# Design review: a minibinder for phosphoribosylglycinamide formyltransferase

The starting design was an 83-residue minibinder that laid two helices against phosphoribosylglycinamide formyltransferase from Actinomycetes.

Target sequence: MLAEVRRICLGLPGVTERLSHGAPTWFVNGQRTFVTLWEHGHHDNEFPHLWCAAPAGAQEELILADPARFFRPPYVGHRGWIGVRLDGDVGWDEIGELCQDAYDTVSRPKKSTSRRP

Starting design: ESEEEIREELEELYKDLKIGSYYILLDAKEYFKQGFSEDEVVEKLADFYMDYYVQGKLSERLKRAKRELIEKFVRNLIRKYLN

Structure prediction before any mutation:
């Protein structure tokens, strides 16, 4: 699964990889995190999973639609990130779409001025 | 940055740190089990918060202020609950 997530993320423009908090993490232009892989779990979430940045409202919609695969992650969940389980039947095309959406979400702040001038 | 803007930035970060307190303690316990010192654990958790909450083009003064807040918060939390 690391190889699949790495291939997806590094296929996007300007993405770099390094460990953050002991987990493989992908950054847009070395500045903004958008995906983290917890291959061996993290705290009470002992299954392999991702943390993905997500657009406004997506976390709630995904969890409502499929609470068996989607959850609110620690640390970043209050910021709208989504937890994605990788321990079932994983649709890697869907994971690719989630990672692309995460990438687009953190890349869009240049058009938004609502956080900082 | 104005002094008011700096204060607001630090207040927002402080709220994020409070929300994360339970997980900070869990991760600190795990790092201590791995043999890291208190100083090393504080640095590791500060690096984590800098990666997720203190990103983008900020002045060096503001980045330093945010890191100092994180380090102080984490150290105080460790000392209150794990010492």

The binder's first helix ran from target His78 and Arg79, held by binder Asp16, past target Tyr75 to target His21 and His43, which hydrogen-bonded with binder Asp27. On the second helix, Phe48, Tyr49, Tyr52 and Tyr53 gathered around target Trp51, Tyr75 and Val76, while binder Asp51 formed a salt bridge with target Arg18.

All structures and binding changes described here came from a model's predictions for each variant's interface, and none was measured. Each variant carried one binder edit and was compared with the template, the best design up to that point.

## 1. Phe48 to Asn

Changing Phe48 to Asn was predicted to diminish binding sharply, and the edit was dropped. The phenylalanine, on the second helix, had rested against target His21, Trp51 and Tyr75. With asparagine, the binder could not be placed reliably, so there were no new contacts to inspect. A small polar amide was probably a poor substitute among these aromatic rings.

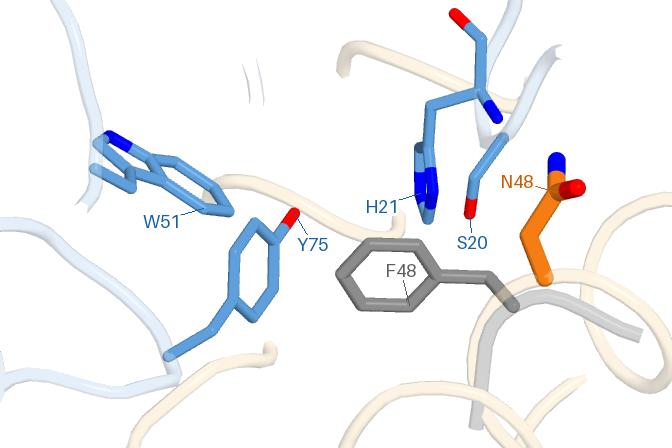
Binder Phe48 to Asn, with the old side chain in gray, the new one in orange, and target Ser20, His21, Trp51 and Tyr75 in blue. These views use one predicted model apiece and draw its polar contacts as dashes; the text follows the consensus of the predictions, so the two can differ.

## 2. Tyr52 to Asp

Tyr52 to Asp, one turn along the same helix, was predicted to diminish binding and was not kept. Tyrosine had contacted target Thr33, Trp51, Val76 and Trp81 and hydrogen-bonded to target Thr36. The variant's position on the target was uncertain, but the cost of burying a charge in largely nonpolar surroundings offered a likely explanation.

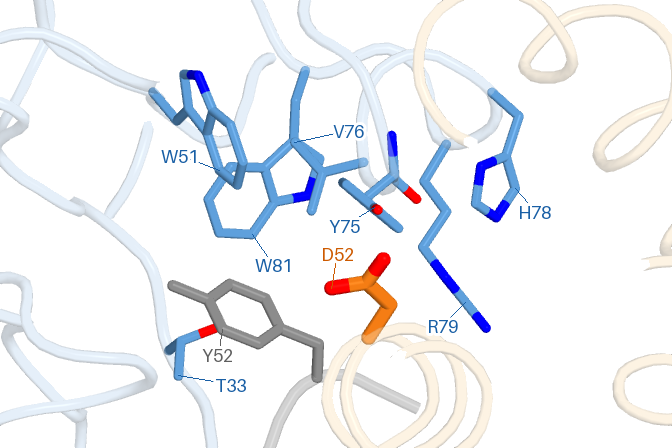
Binder Tyr52 to Asp, shown with target residues including Thr33, Trp51, Val76 and Trp81.

## 3. Tyr53 to Leu

With Tyr53 changed to Leu, predicted binding stayed about the same, and the template was retained. This second-helix tyrosine had hydrogen-bonded to the backbone of target Tyr75 and leaned on target His78 and Arg79. Leucine kept only the Arg79 contact, suggesting that the ring and hydroxyl were dispensable in this template.

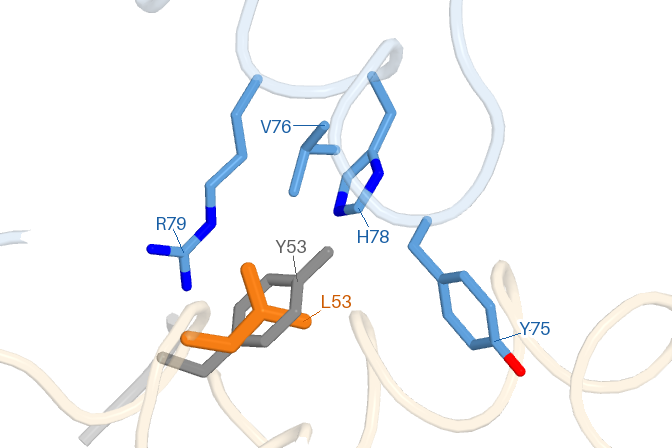
Binder Tyr53 to Leu beside target Tyr75, Val76, His78 and Arg79.

## 4. Leu26 to Gln

Leu26 to Gln, on the first helix, made little difference to predicted binding and was set aside. Both side chains lay against target His43, and glutamine added a hydrogen bond to it. Such a bond may do little more than replace those that both partners would otherwise make with water.

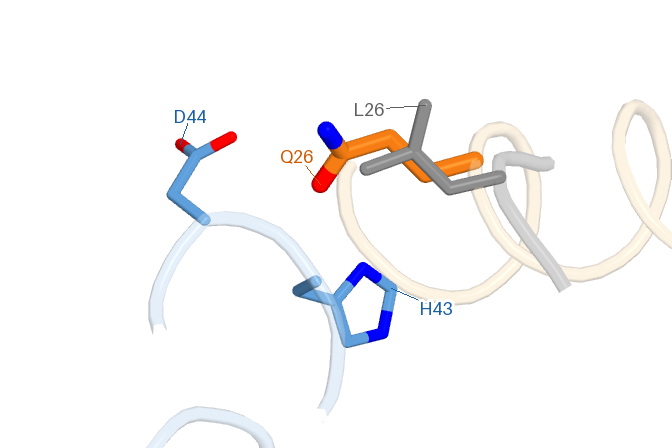
Binder Leu26 to Gln near target His43 and Asp44.

## 5. Tyr23 to Phe

Predicted binding held steady when Tyr23 was changed to Phe, so the template stood. This first-helix position kept its contacts with target Pro74 and Tyr75, including a backbone hydrogen bond to the latter, but lost touch with target His43. Elsewhere, the backbones of binder Gly56 and target Gln31 formed a hydrogen bond. The tyrosine hydroxyl appeared to contribute little here.

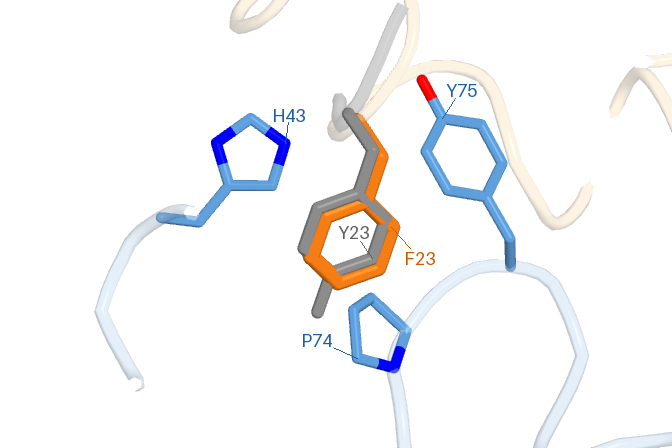
Binder Tyr23 to Phe with target His43, Pro74 and Tyr75.

## 6. Glu9 to Lys

The charge reversal Glu9 to Lys left predicted binding essentially unchanged and was not adopted. Neither residue made a lasting contact with the target from this early part of the first helix, which probably explained the indifference to charge.

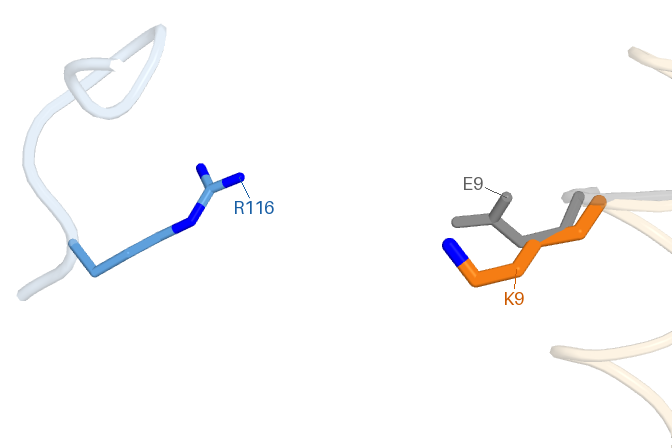
Binder Glu9 to Lys, with target Arg116 drawn.

## 7. Phe48 to Met

Phe48 to Met was predicted to leave binding about level, and the template kept phenylalanine. Methionine still met target His21 and Tyr75 but no longer reached target Trp51, and the backbone bond between binder Gly56 and target Gln31 appeared again. Set beside the asparagine variant, this suggested that the position needed nonpolar bulk more than an aromatic ring.

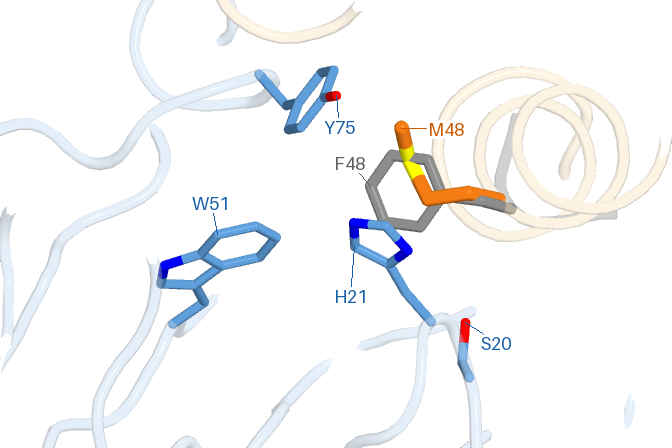
Binder Phe48 to Met among target Ser20, His21, Trp51 and Tyr75.

## 8. Glu9 to Phe

Changing Glu9 to Phe had no appreciable effect on predicted binding, and the edit was left behind. Like glutamate and lysine, phenylalanine found no stable partner on the target, consistent with a position outside the interface.

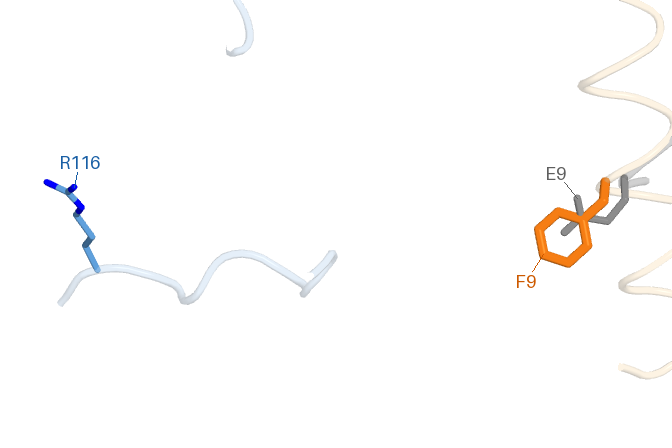
Binder Glu9 to Phe, with target Arg116 drawn.

## 9. Tyr52 to Leu

Tyr52 to Leu was predicted to boost binding greatly, and this variant became the template. Leucine gave up tyrosine's contacts with target Thr33, Thr36 and Trp81, kept target Trp51 and Val76, and added target Tyr75. A compact nonpolar side chain plausibly fitted this patch better than either the longer tyrosine or the charged aspartate.

The surrounding interface shifted too. Binder Phe48 reached target Trp38, and binder Tyr23 and Glu30 gained hydrogen bonds to target Asp44 and His43, respectively. Binder Tyr23 and Ile24 lost their backbone bonds to target Tyr75, and binder Asp27 no longer pressed against target His43.

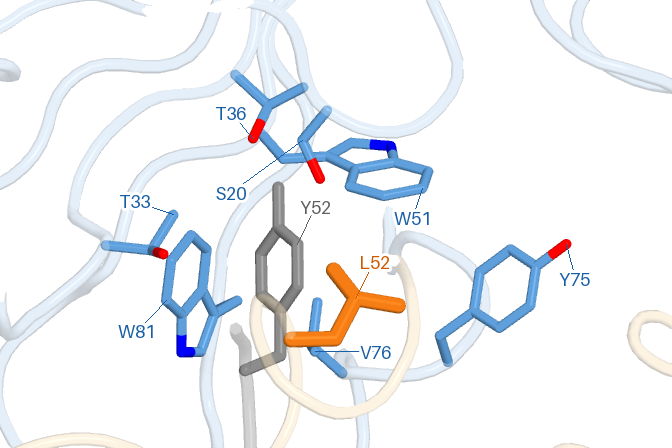
Binder Tyr52 to Leu, shown with target residues including Thr33, Thr36, Trp51, Tyr75, Val76 and Trp81.

## 10. Leu45 to Ile

On the second helix, Leu45 to Ile was predicted to diminish binding and was discarded. Leucine had only grazed target His21, and isoleucine made no persistent contact. Binder Tyr23 and Ile24 regained their backbone bonds to target Tyr75, the recently added bonds to target Asp44 and His43 disappeared, and binder Tyr53 shifted its packing from target Tyr75 to His78. These exchanges did not clearly explain the result, though isoleucine's branching next to the backbone may have suited the helix less well.

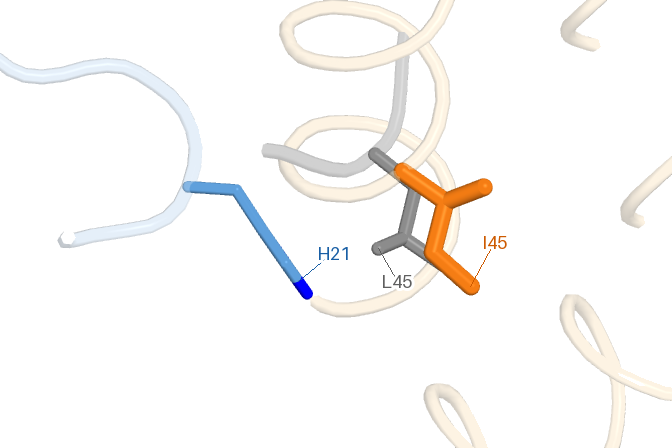
Binder Leu45 to Ile near target His21.

## 11. Gly20 to Asn

Changing Gly20 to Asn on the first helix was predicted to boost binding, and the edit joined Leu52 in the template. Glycine had made no consistent contact, whereas asparagine lay against target Tyr75 and hydrogen-bonded to its backbone. The amide probably helped by filling vacant space and giving that loop a polar partner.

The backbone bonds from binder Tyr23 and Ile24 to target Tyr75 also returned, and binder Asp27 gained a hydrogen bond to target His42. In exchange, binder Tyr23 let go of target His43 and Asp44, and binder Glu30 lost its bond to target His43.

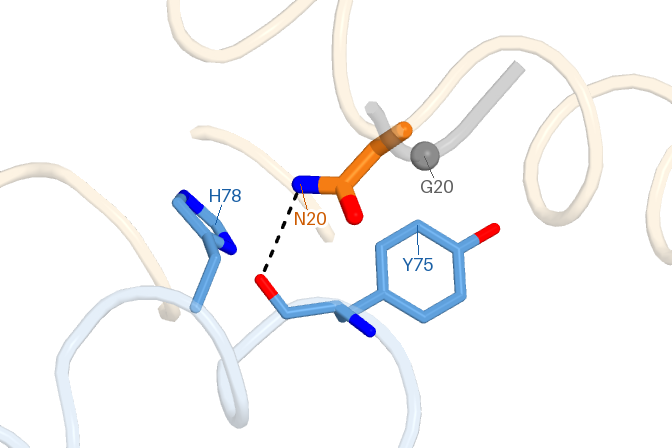
Binder Gly20 to Asn beside target Tyr75 and His78.

## 12. Tyr31 to Leu

Tyr31 to Leu was predicted to boost binding and was carried forward with Asn20 and Leu52. This first-helix tyrosine had rested on target His21 and hydrogen-bonded to it, while leucine merely brushed it. The contacts did not account for the gain. Leucine's strong preference for helices was one possible contributor.

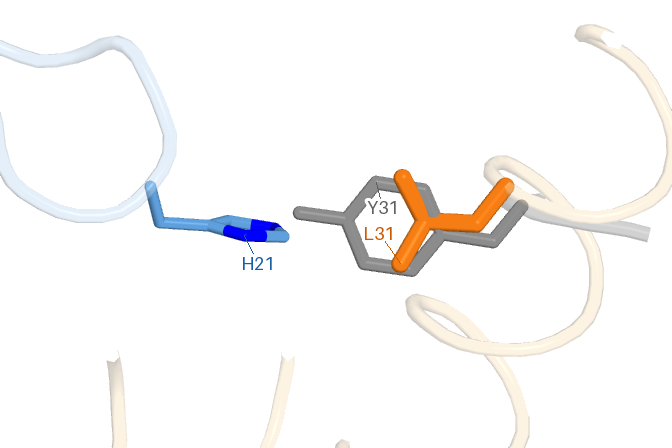
Binder Tyr31 to Leu next to target His21.

## 13. Tyr23 to Arg

The edit Tyr23 to Arg was predicted to diminish binding markedly, so tyrosine stayed. Arginine preserved the contacts with target Pro74 and Tyr75 and added a salt bridge to target Asp44. Elsewhere, hydrogen bonds from binder Asn20 to target His78 and from binder Tyr49 to target Tyr75 were lost. Binder Asp51 eased off target Ser20, while new contacts formed with target Thr33 and Val76.

Since phenylalanine had been tolerated in an earlier template, an aromatic ring may have seated this part of the helix in a way that a flexible, charged chain could not.

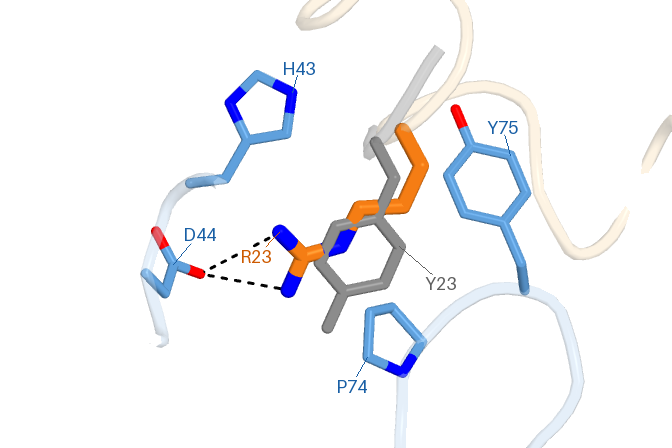
Binder Tyr23 to Arg with target His43, Asp44, Pro74 and Tyr75.

## 14. Lys57 to Leu

Predicted binding scarcely moved with Lys57 to Leu, and the template was unchanged. From the loop after the second helix, either side chain lay against target Gln31. That contact apparently did not depend on lysine's charge.

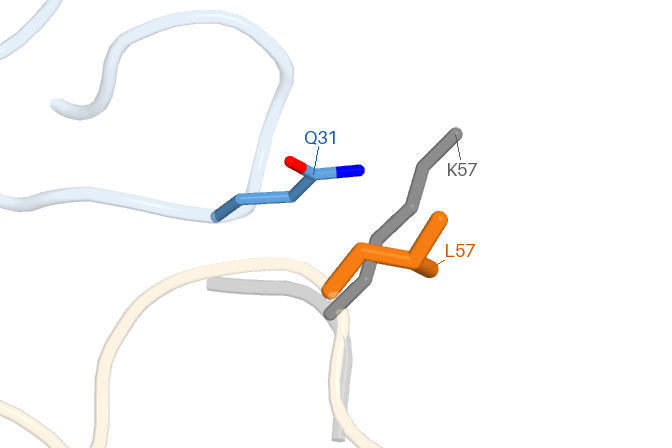
Binder Lys57 to Leu beside target Gln31.

## 15. Tyr53 to Leu

Repeated in the template carrying Asn20, Leu31 and Leu52, Tyr53 to Leu was predicted to diminish binding severely and was rejected. Tyrosine had contacted target Tyr75 and His78 and hydrogen-bonded to the Tyr75 backbone. Leucine instead touched target Arg79 and made a backbone hydrogen bond with it.

Binder Ile19 and Asn20 both lost their hold on target His78, and binder Gln55 lost its bond to target Thr33. New contacts from binder Asp51 to target Thr33 and from binder Leu52 to target Val76 evidently did not compensate. The same edit had been neutral in variant 3, so the interface seemed to have grown dependent on Tyr53, although no variant isolated which intervening edit was responsible.

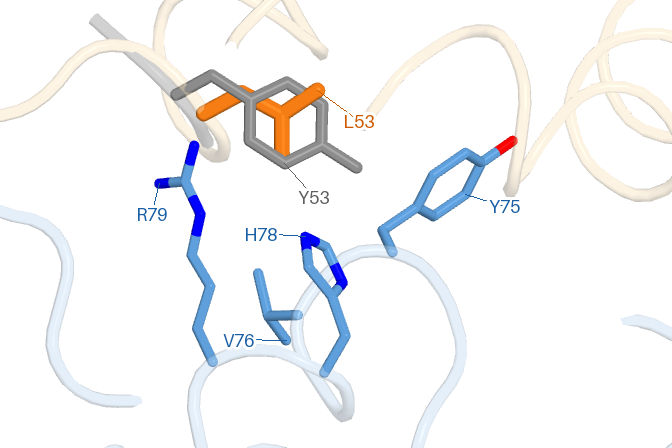
Binder Tyr53 to Leu with target Tyr75, Val76, His78 and Arg79.

## 16. Leu52 to Val

Shortening Leu52 to Val was predicted to diminish binding, and leucine remained. Where leucine had nestled against target Trp51 and Tyr75, valine made only glancing contact with target Tyr75 and Val76. Binder Asn20 also lost its hydrogen bond to target His78. Valine was probably too short to fill the space, so nonpolar character alone did not suffice.

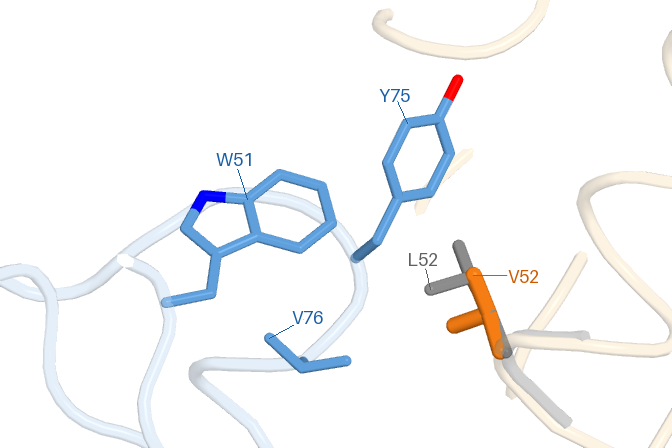
Binder Leu52 to Val among target Trp51, Tyr75 and Val76.

## The best design

Variant 12 ranked highest, combining Gly20 to Asn, Tyr31 to Leu and Tyr52 to Leu. Together these edits were predicted to boost binding greatly over the starting design, and the interface was modelled with confidence.

Final design: ESEEEIREELEELYKDLKINSYYILLDAKELFKQGFSEDEVVEKLADFYMDLYVQGKLSERLKRAKRELIEKFVRNLIRKYLN

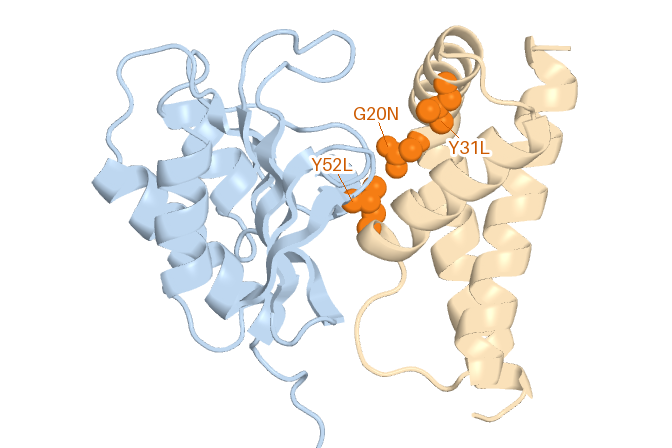
The whole final complex, with the target in pale blue, the binder in pale orange and the side chains that differ from the start as orange spheres.

## What this target wants from a binder

The predictions favored a binder that surrounded target Tyr75 from both helices. On the second helix, that meant a large nonpolar side chain at position 48 and leucine at 52, both facing target Trp51 and Tyr75, with tyrosine at 53 reaching the Tyr75 backbone and target His78. On the first helix, they favored asparagine at 20, an aromatic ring at 23 and, for less clear reasons, leucine at 31.

Polar contacts framed this core: binder Asp16 with target His78 and Arg79, binder Asp27 with target His21, His42, His43 and Tyr75, binder Tyr49 with target Tyr75, and binder Asp51 with target Arg18 and Ser20. These positions were never edited, so their importance was inferred from the structure alone. Binder positions 9, 26 and 57 tolerated the edits tried.

The predictions disfavored a small polar residue at binder position 48, aspartate or an undersized side chain at 52, isoleucine at 45, and arginine at 23 despite its salt bridge. They also argued against assuming that a neutral edit stays neutral, since leucine at 53 became costly once the template had changed.